Engineer: The target is a flavodoxin from Bacillota: MKKTIIIYESVHHKNTEKVVNYISKQLPIEVCKLQDTSNLDLKEFDLIILASGIYYNKLHKRILEWLESADISNKEIGILYTCGFRYMDFSKKTSKYIVDKGGKYIGNCWCRGYDTYGLLAKIGGIAKGHPNNQDLNNIKTQIESWMV

The starting antibody Fv, numbered sequentially along each chain, is: VH: QVQLQESGPGLVKPSETLSLTCTVSGGSVSRKYVAWGWIRQPPGKGLEWIGSINSSRTTIYNPSLKSRVTISVDTSKNQFSLKMNSMTAADTAVYYCARAGPDDEDDTDEDRGNALDYWGQGTLVTVSS VL: QSALTQPPSVSGAPGQRVAISCTGSSAYLHDETLVHWYQQLPRTAPKLLIYGNSKRPSGVPDRFSGSQSGTSASLVITGLQPEDEADYFCQSFDEDLNAIVFGTGTKVTVL

Where do they meet?

Analyst: Mainly at the target's loop from Phe85 to Asp89, which faces VH CDR-H1 and CDR-H2. CDR-H3 reaches the helix bearing Lys92 and Lys93, while VL meets Tyr56 and Ile126. Binder residues always carry VH or VL here; the rest are the target's. Every structure and binding effect is a computer prediction rather than a measurement.

Engineer: Take a candidate with VH Ser56 to Gly, VH Glu105 to Ser and VH Gly113 to Arg.

Analyst: VH Ser56 grazes Trp110, the VH Glu105 backbone hydrogen-bonds to Lys92, and VH Gly113 lies near Asn57 and Tyr87. Predicted affinity falls sharply, and no reliable complex emerges. Arginine may crowd the space glycine leaves, but the substitutions cannot be judged separately.

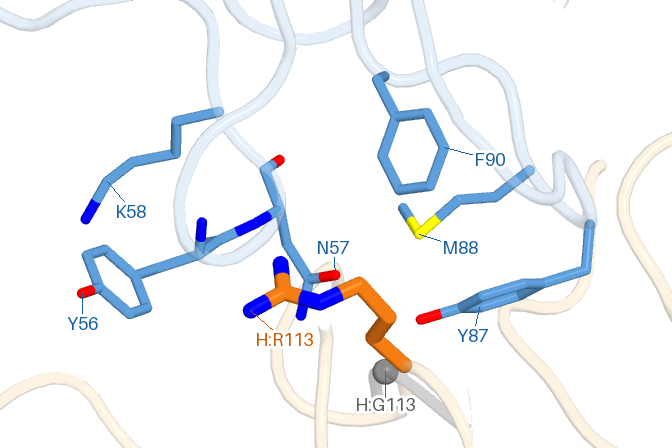
VH Gly113 to Arg, overlaid on the parent pose near Asn57 and Tyr87, with the old residue gray, the new one orange and target residues blue. Here and below, any dashes link polar atoms that lie close in one sampled model; only those that persist from model to model count as bonds in the text.

Engineer: What about VH Glu105 to Gln, VL His30 to Phe and VL Asp96 to Glu?

Analyst: These touch the bond to Lys92, the packing of VL His30 against Tyr56, and a faint contact from VL Asp96 to Leu120. Predicted affinity falls steeply. Without a trustworthy pose, the cause stays open.

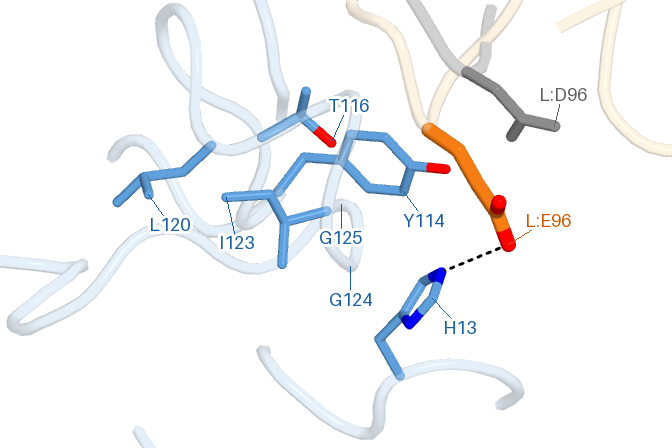
VL Asp96 to Glu, near Leu120 and Ile123.

Engineer: And VH Asn54 to Met, VH Ser56 to Met and VL Asp96 to Tyr?

Analyst: VH Asn54 rests on Phe85 and hydrogen-bonds to the Arg86 backbone; the others only skim Trp110 and Leu120. There is a large fall in predicted affinity, with no dependable docking. Methionine cannot replace the amide's hydrogen bond, which may contribute.

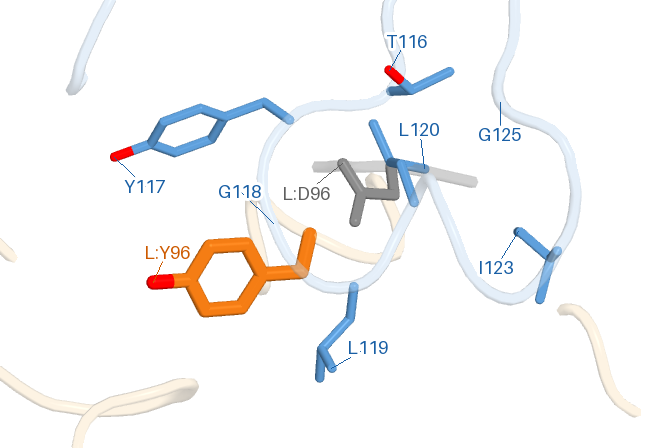
VL Asp96 to Tyr, near Leu119 and Leu120.

Engineer: How does VH Asp106 to Asn fare with VH Gly113 to Ser?

Analyst: VH Asp106 brushes Lys92 and Lys96, and VH Gly113 brushes Asn57 and Tyr87. Predicted affinity falls a long way, and the pose is uncertain. CDR-H3 might need glycine's flexibility, or its negative charge near those lysines.

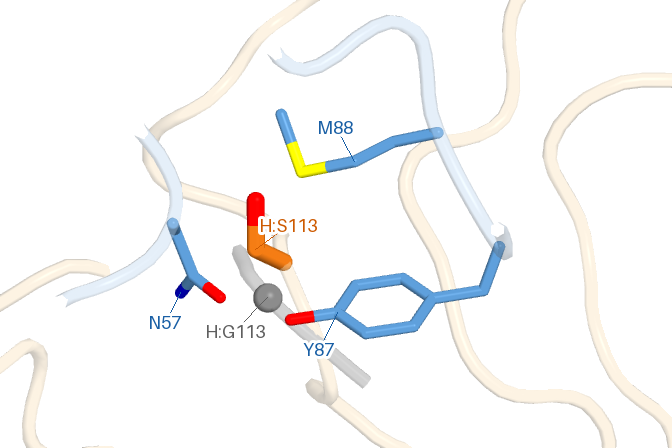
VH Gly113 to Ser, beside Asn57 and Tyr87.

Engineer: Consider VH Tyr33 to Phe, VH Asn54 to Ser and VL Glu32 to Asp.

Analyst: VH Tyr33 lies along Arg86 through Asp89, VH Asn54 holds Phe85 and Arg86, and VL Glu32 leans on Tyr56. Conservative as these look, predicted affinity falls heavily, leaving no credible arrangement. Serine may be too short to reach the Arg86 backbone.

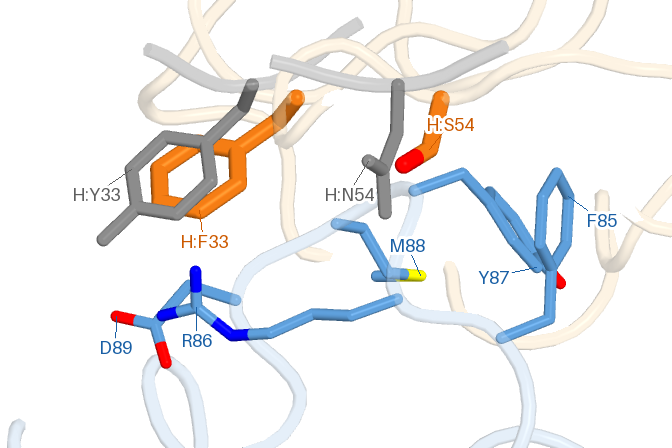
VH Tyr33 to Phe and VH Asn54 to Ser, along Phe85 to Asp89.

Engineer: What happens with VH Val34 to Trp, VH Ile60 to Met and VH Pro102 to His?

Analyst: VH Val34 pairs its backbone with that of Tyr87, VH Ile60 contacts Phe85 and Ile126, and VH Pro102 meets Met88. The fall in predicted affinity is severe, with no settled complex. Reshaping so much of the surface facing the loop could spoil the fit.

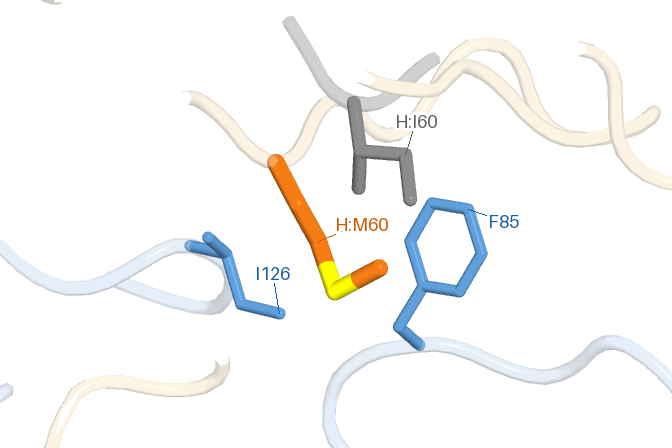
VH Ile60 to Met, beside Phe85 and Ile126.

Engineer: Suppose VH Tyr33 to Gln, VH Ser52 to Lys and VL Glu95 to Leu.

Analyst: VH Tyr33 covers Arg86 through Asp89, VH Ser52 just reaches Phe85, and VL Glu95 sits against Tyr56. Predicted affinity falls markedly, and the antibody cannot be placed reliably. Both losing the broad ring and putting a charge beside Phe85 are plausible causes.

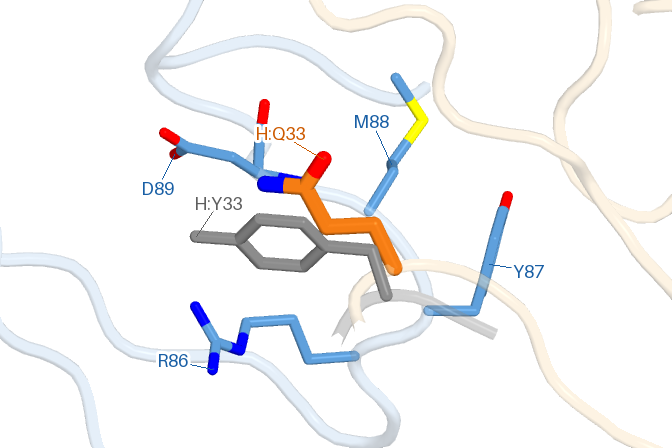
VH Tyr33 to Gln, overlaid on the parent pose along Arg86 to Asp89.

Engineer: What of VH Thr58 to His with VH Gly113 to Arg?

Analyst: VH Thr58 nestles against Phe85 and Arg112, while VH Gly113 skirts Asn57 and Tyr87. Predicted affinity falls far, without a believable pose. Each candidate replacing that glycine has fared badly, though always with other substitutions alongside.

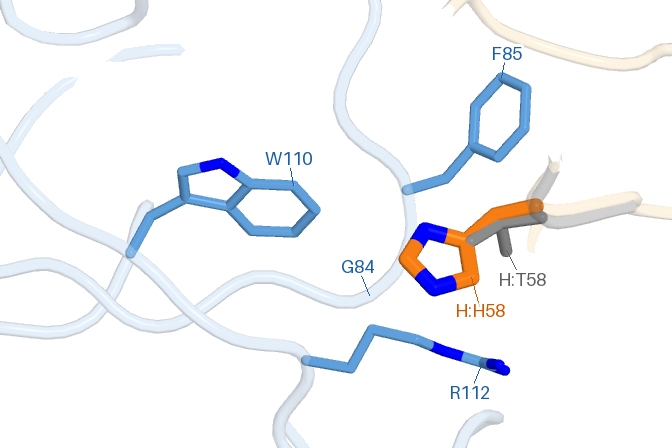
VH Thr58 to His, overlaid on the parent pose near Phe85 and Arg112.

Engineer: Take VH Val34 to Leu, VH Asp107 to Gln and VL Leu97 to Gln.

Analyst: VH Val34 makes the backbone bond to Tyr87, VH Asp107 grazes Lys92, and VL Leu97 has no persistent partner. Predicted affinity falls greatly, and no firm pose appears. The contacts offer no clear explanation.

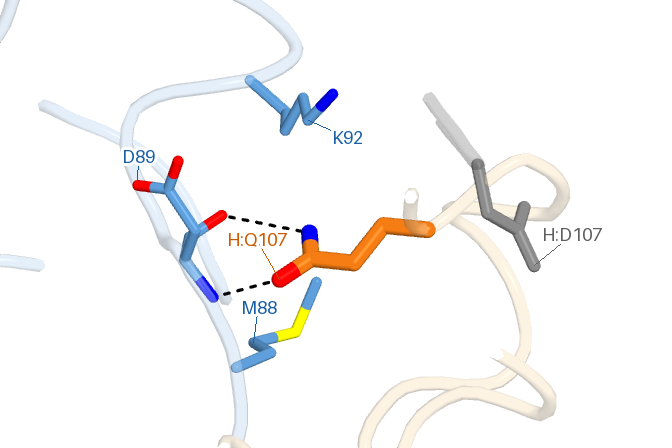
VH Asp107 to Gln, near Asp89 and Lys92.

Engineer: And VH Tyr33 to Phe, VH Asn54 to Ser and VL Asn98 to Asp?

Analyst: The VH pair grips the Phe85 loop, and VL Asn98 contacts Ile126. Predicted affinity falls drastically, with the docking unresolved. The same VH pair has now accompanied two large losses, which casts suspicion on it without singling out either member.

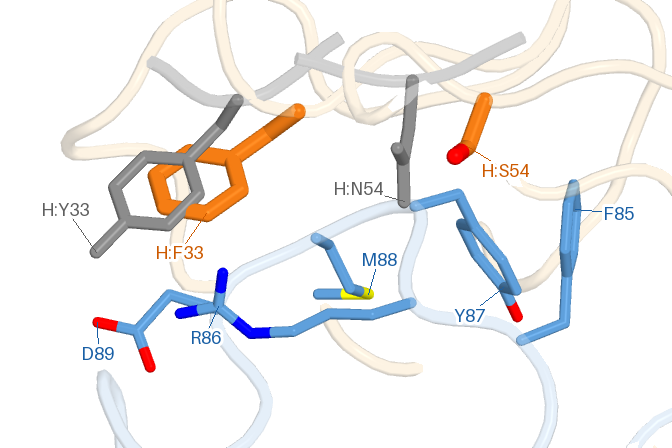
VH Tyr33 to Phe and VH Asn54 to Ser, facing Phe85, Arg86 and Tyr87.

Engineer: How about VL Asp96 to Gly, VL Leu97 to Tyr and VL Asn98 to Tyr?

Analyst: In this stretch of CDR-L3, VL Asp96 skims Leu120, VL Leu97 holds nothing steadily, and VL Asn98 meets Ile126. Predicted affinity rises, and this becomes the parent sequence. VL Gly96 forms a hydrogen bond with Leu120, backbone to backbone. VL Tyr97 lies against Leu119 and Ile123, and VL Tyr98 spans Phe85, Leu120 and Ile126. The rings probably bury this hydrophobic patch, while glycine removes a charge and allows a close approach.

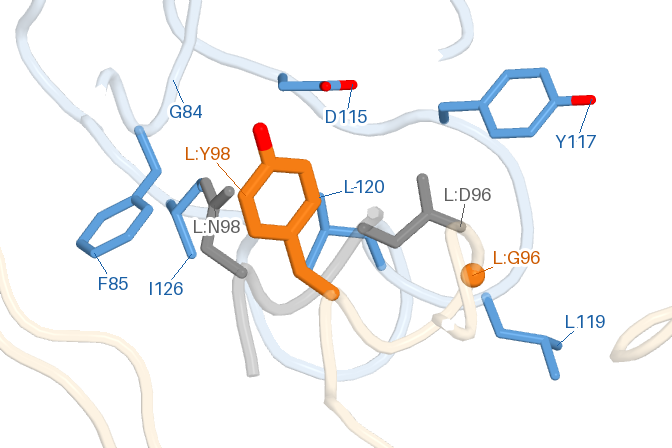
VL Asn98 to Tyr and VL Asp96 to Gly, among Phe85, Leu120 and Ile126.

Engineer: From there, what do VL Gly96 to Phe and VL Tyr98 to Gln do?

Analyst: They replace the glycine bonded to Leu120 and the ring spanning Phe85, Leu120 and Ile126. Predicted affinity falls. VL Phe96 touches Leu120 but lacks the backbone bond, and VL Gln98 keeps only Ile126. VH Ser52 settles against Phe85, apparently too little compensation.

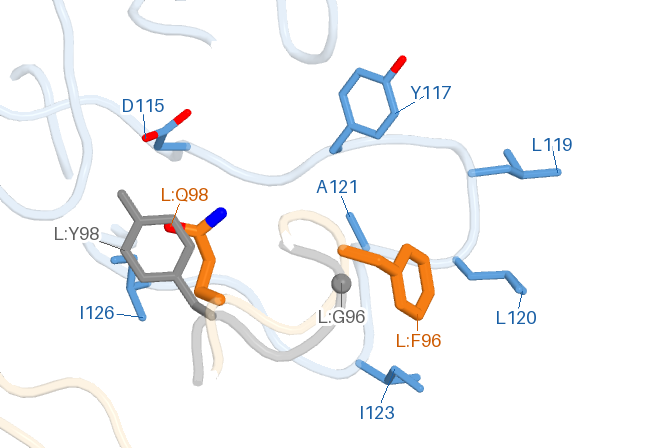
VL Tyr98 to Gln and VL Gly96 to Phe, near Leu120 and Ile126.

Engineer: What about VH Tyr33 to Leu with VL Tyr98 to Phe?

Analyst: One tyrosine covers Arg86 through Asp89, the other Phe85, Leu120 and Ile126. Here predicted affinity falls, despite a new salt bridge from VH Glu110 to Lys96 and a contact from VH Lys66 to Ile123. VL Phe98 keeps its partners, whereas VH Leu33 retains only Tyr87 and Met88. Reduced loop coverage is the likelier cause, though the missing VL hydroxyl could matter.

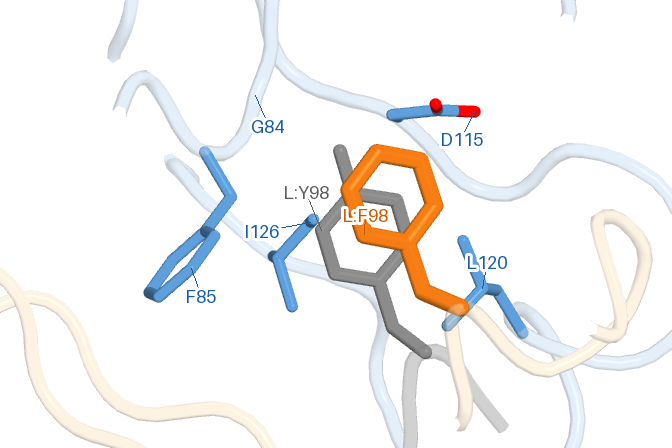
VL Tyr98 to Phe, among Gly84, Phe85, Leu120 and Ile126.

Engineer: Consider VH Thr58 to Val, VH Glu110 to Gln and VL Tyr98 to Arg.

Analyst: VH Thr58 contacts Phe85 and, in this parent, hydrogen-bonds to Arg112. VH Glu110 lies against Lys93, and VL Tyr98 fills the hydrophobic patch. Predicted affinity falls sharply, and no convincing complex remains. Each substitution is a suspect: valine cannot make that bond, glutamine drops a charge beside lysine, and arginine brings one into nonpolar surroundings.

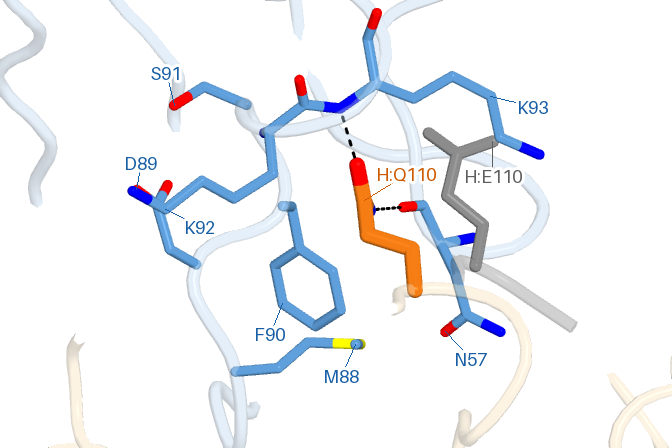
VH Glu110 to Gln, near Asn57 and Lys93.

Engineer: And VH Thr58 to Asp with VL Ile100 to Trp?

Analyst: VH Thr58 has those contacts with Phe85 and Arg112; VL Ile100 has no lasting partner. Predicted affinity rises, giving a new parent sequence. VH Asp58 stays against Phe85 and forms a salt bridge with Arg112, while VL Trp100 brushes Phe85. Elsewhere, VH Ser52 meets Phe85, VH Asn114 hydrogen-bonds to Tyr87, and VL Glu95 reaches Tyr55. The charge pairing is an attractive explanation, but tryptophan may share the credit.

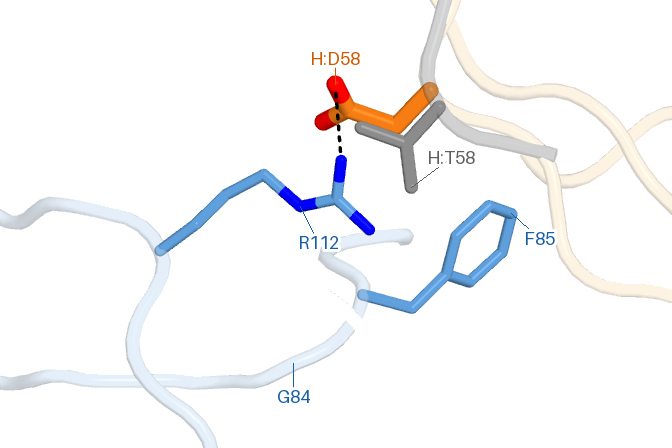
VH Thr58 to Asp, beside Phe85 and Arg112.

Engineer: Take VH Lys32 to Trp, VH Tyr33 to Leu and VL Gly96 to Phe.

Analyst: VH Lys32 grazes Arg86, VH Tyr33 spans the loop, and the VL Gly96 backbone now hydrogen-bonds to the target's Tyr114. The result is a fall in predicted affinity. VH Trp32 still only grazes Arg86, VH Leu33 keeps just Met88 and Asp89, and the VH Val34 bond to Tyr87 disappears. VL Phe96 trades its bond for contact with Tyr117 and Leu119, and VL Phe93 meets Tyr87. The added packing seemingly cannot offset the lost backbone bonds and loop coverage.

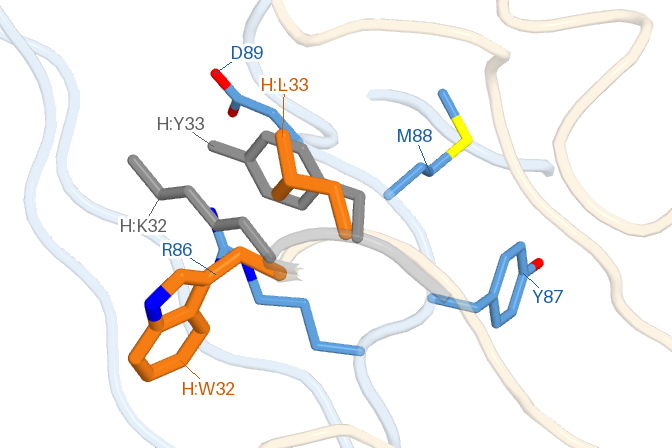
VH Tyr33 to Leu and VH Lys32 to Trp, along Arg86 to Asp89.

Engineer: What about VH Thr108 to Asp, VL Asp94 to Val and VL Tyr97 to Leu?

Analyst: VH Thr108 touches Lys96, VL Asp94 has no stable contact, and VL Tyr97 now rests on Leu119 and Leu120. Predicted affinity rises, so these are carried forward. Neither VH Asp108 nor VL Val94 engages the target steadily, and VL Leu97 keeps only Leu119. VL Phe93 gains Tyr87 and VL Trp100 settles onto Phe85, while VH Tyr33 loses Tyr87 and VL His30 loses a hydrogen bond to Tyr56. Direct contacts explain little; CDR-L3 may simply sit better.

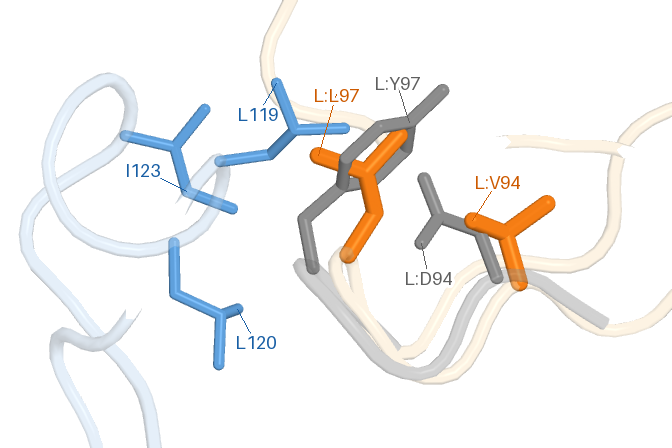
VL Tyr97 to Leu and VL Asp94 to Val, near Leu119 and Leu120.

Engineer: Which design is best overall?

Analyst: That one, with predicted affinity far above the start and a confidently modelled interface: VH: QVQLQESGPGLVKPSETLSLTCTVSGGSVSRKYVAWGWIRQPPGKGLEWIGSINSSRDTIYNPSLKSRVTISVDTSKNQFSLKMNSMTAADTAVYYCARAGPDDEDDDDEDRGNALDYWGQGTLVTVSS VL: QSALTQPPSVSGAPGQRVAISCTGSSAYLHDETLVHWYQQLPRTAPKLLIYGNSKRPSGVPDRFSGSQSGTSASLVITGLQPEDEADYFCQSFVEGLYAWVFGTGTKVTVL

It carries VH Asp58 and VH Asp108, plus VL Val94, VL Gly96, VL Tyr98 and VL Trp100. VL Leu97 is back to its starting identity.

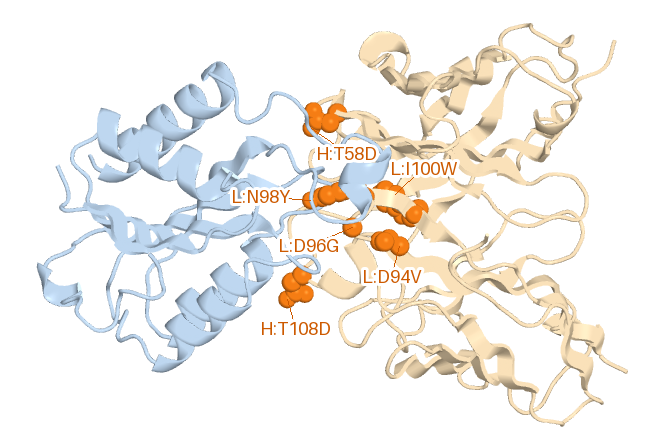
The whole final complex, with the target pale blue, the binder pale orange and side chains differing from the start as orange spheres.

Engineer: So what does this target want from a binder?

Analyst: The predictions favor surrounding Phe85 and covering the neighboring hydrophobic patch. Tyrosine suits VL 98, where it contacts Phe85, Leu120 and Ile126 and, in the final model, hydrogen-bonds to the Gly84 backbone. Glycine at VL 96 permits backbone pairing with Leu120, leucine at VL 97 suffices for Leu119, and VL Trp100 and VH Ile60 add nonpolar surface against Phe85.

They also favor VH Tyr33 along the loop, VH Asn54 bonded to the Arg86 backbone, and acidic side chains facing basic ones: VH Asp58 with Arg112, and VH Glu110 with Lys93. VL His30, VL Glu32 and VL Glu95 cradle Tyr56.

They disfavor replacing VH Tyr33, VH Val34, VH Asn54, VH Glu105 or VH Gly113, putting bulk at VL 96, and giving up tyrosine at VL 98. Since every substitution came in a group, these cautions are inferences from recurring patterns.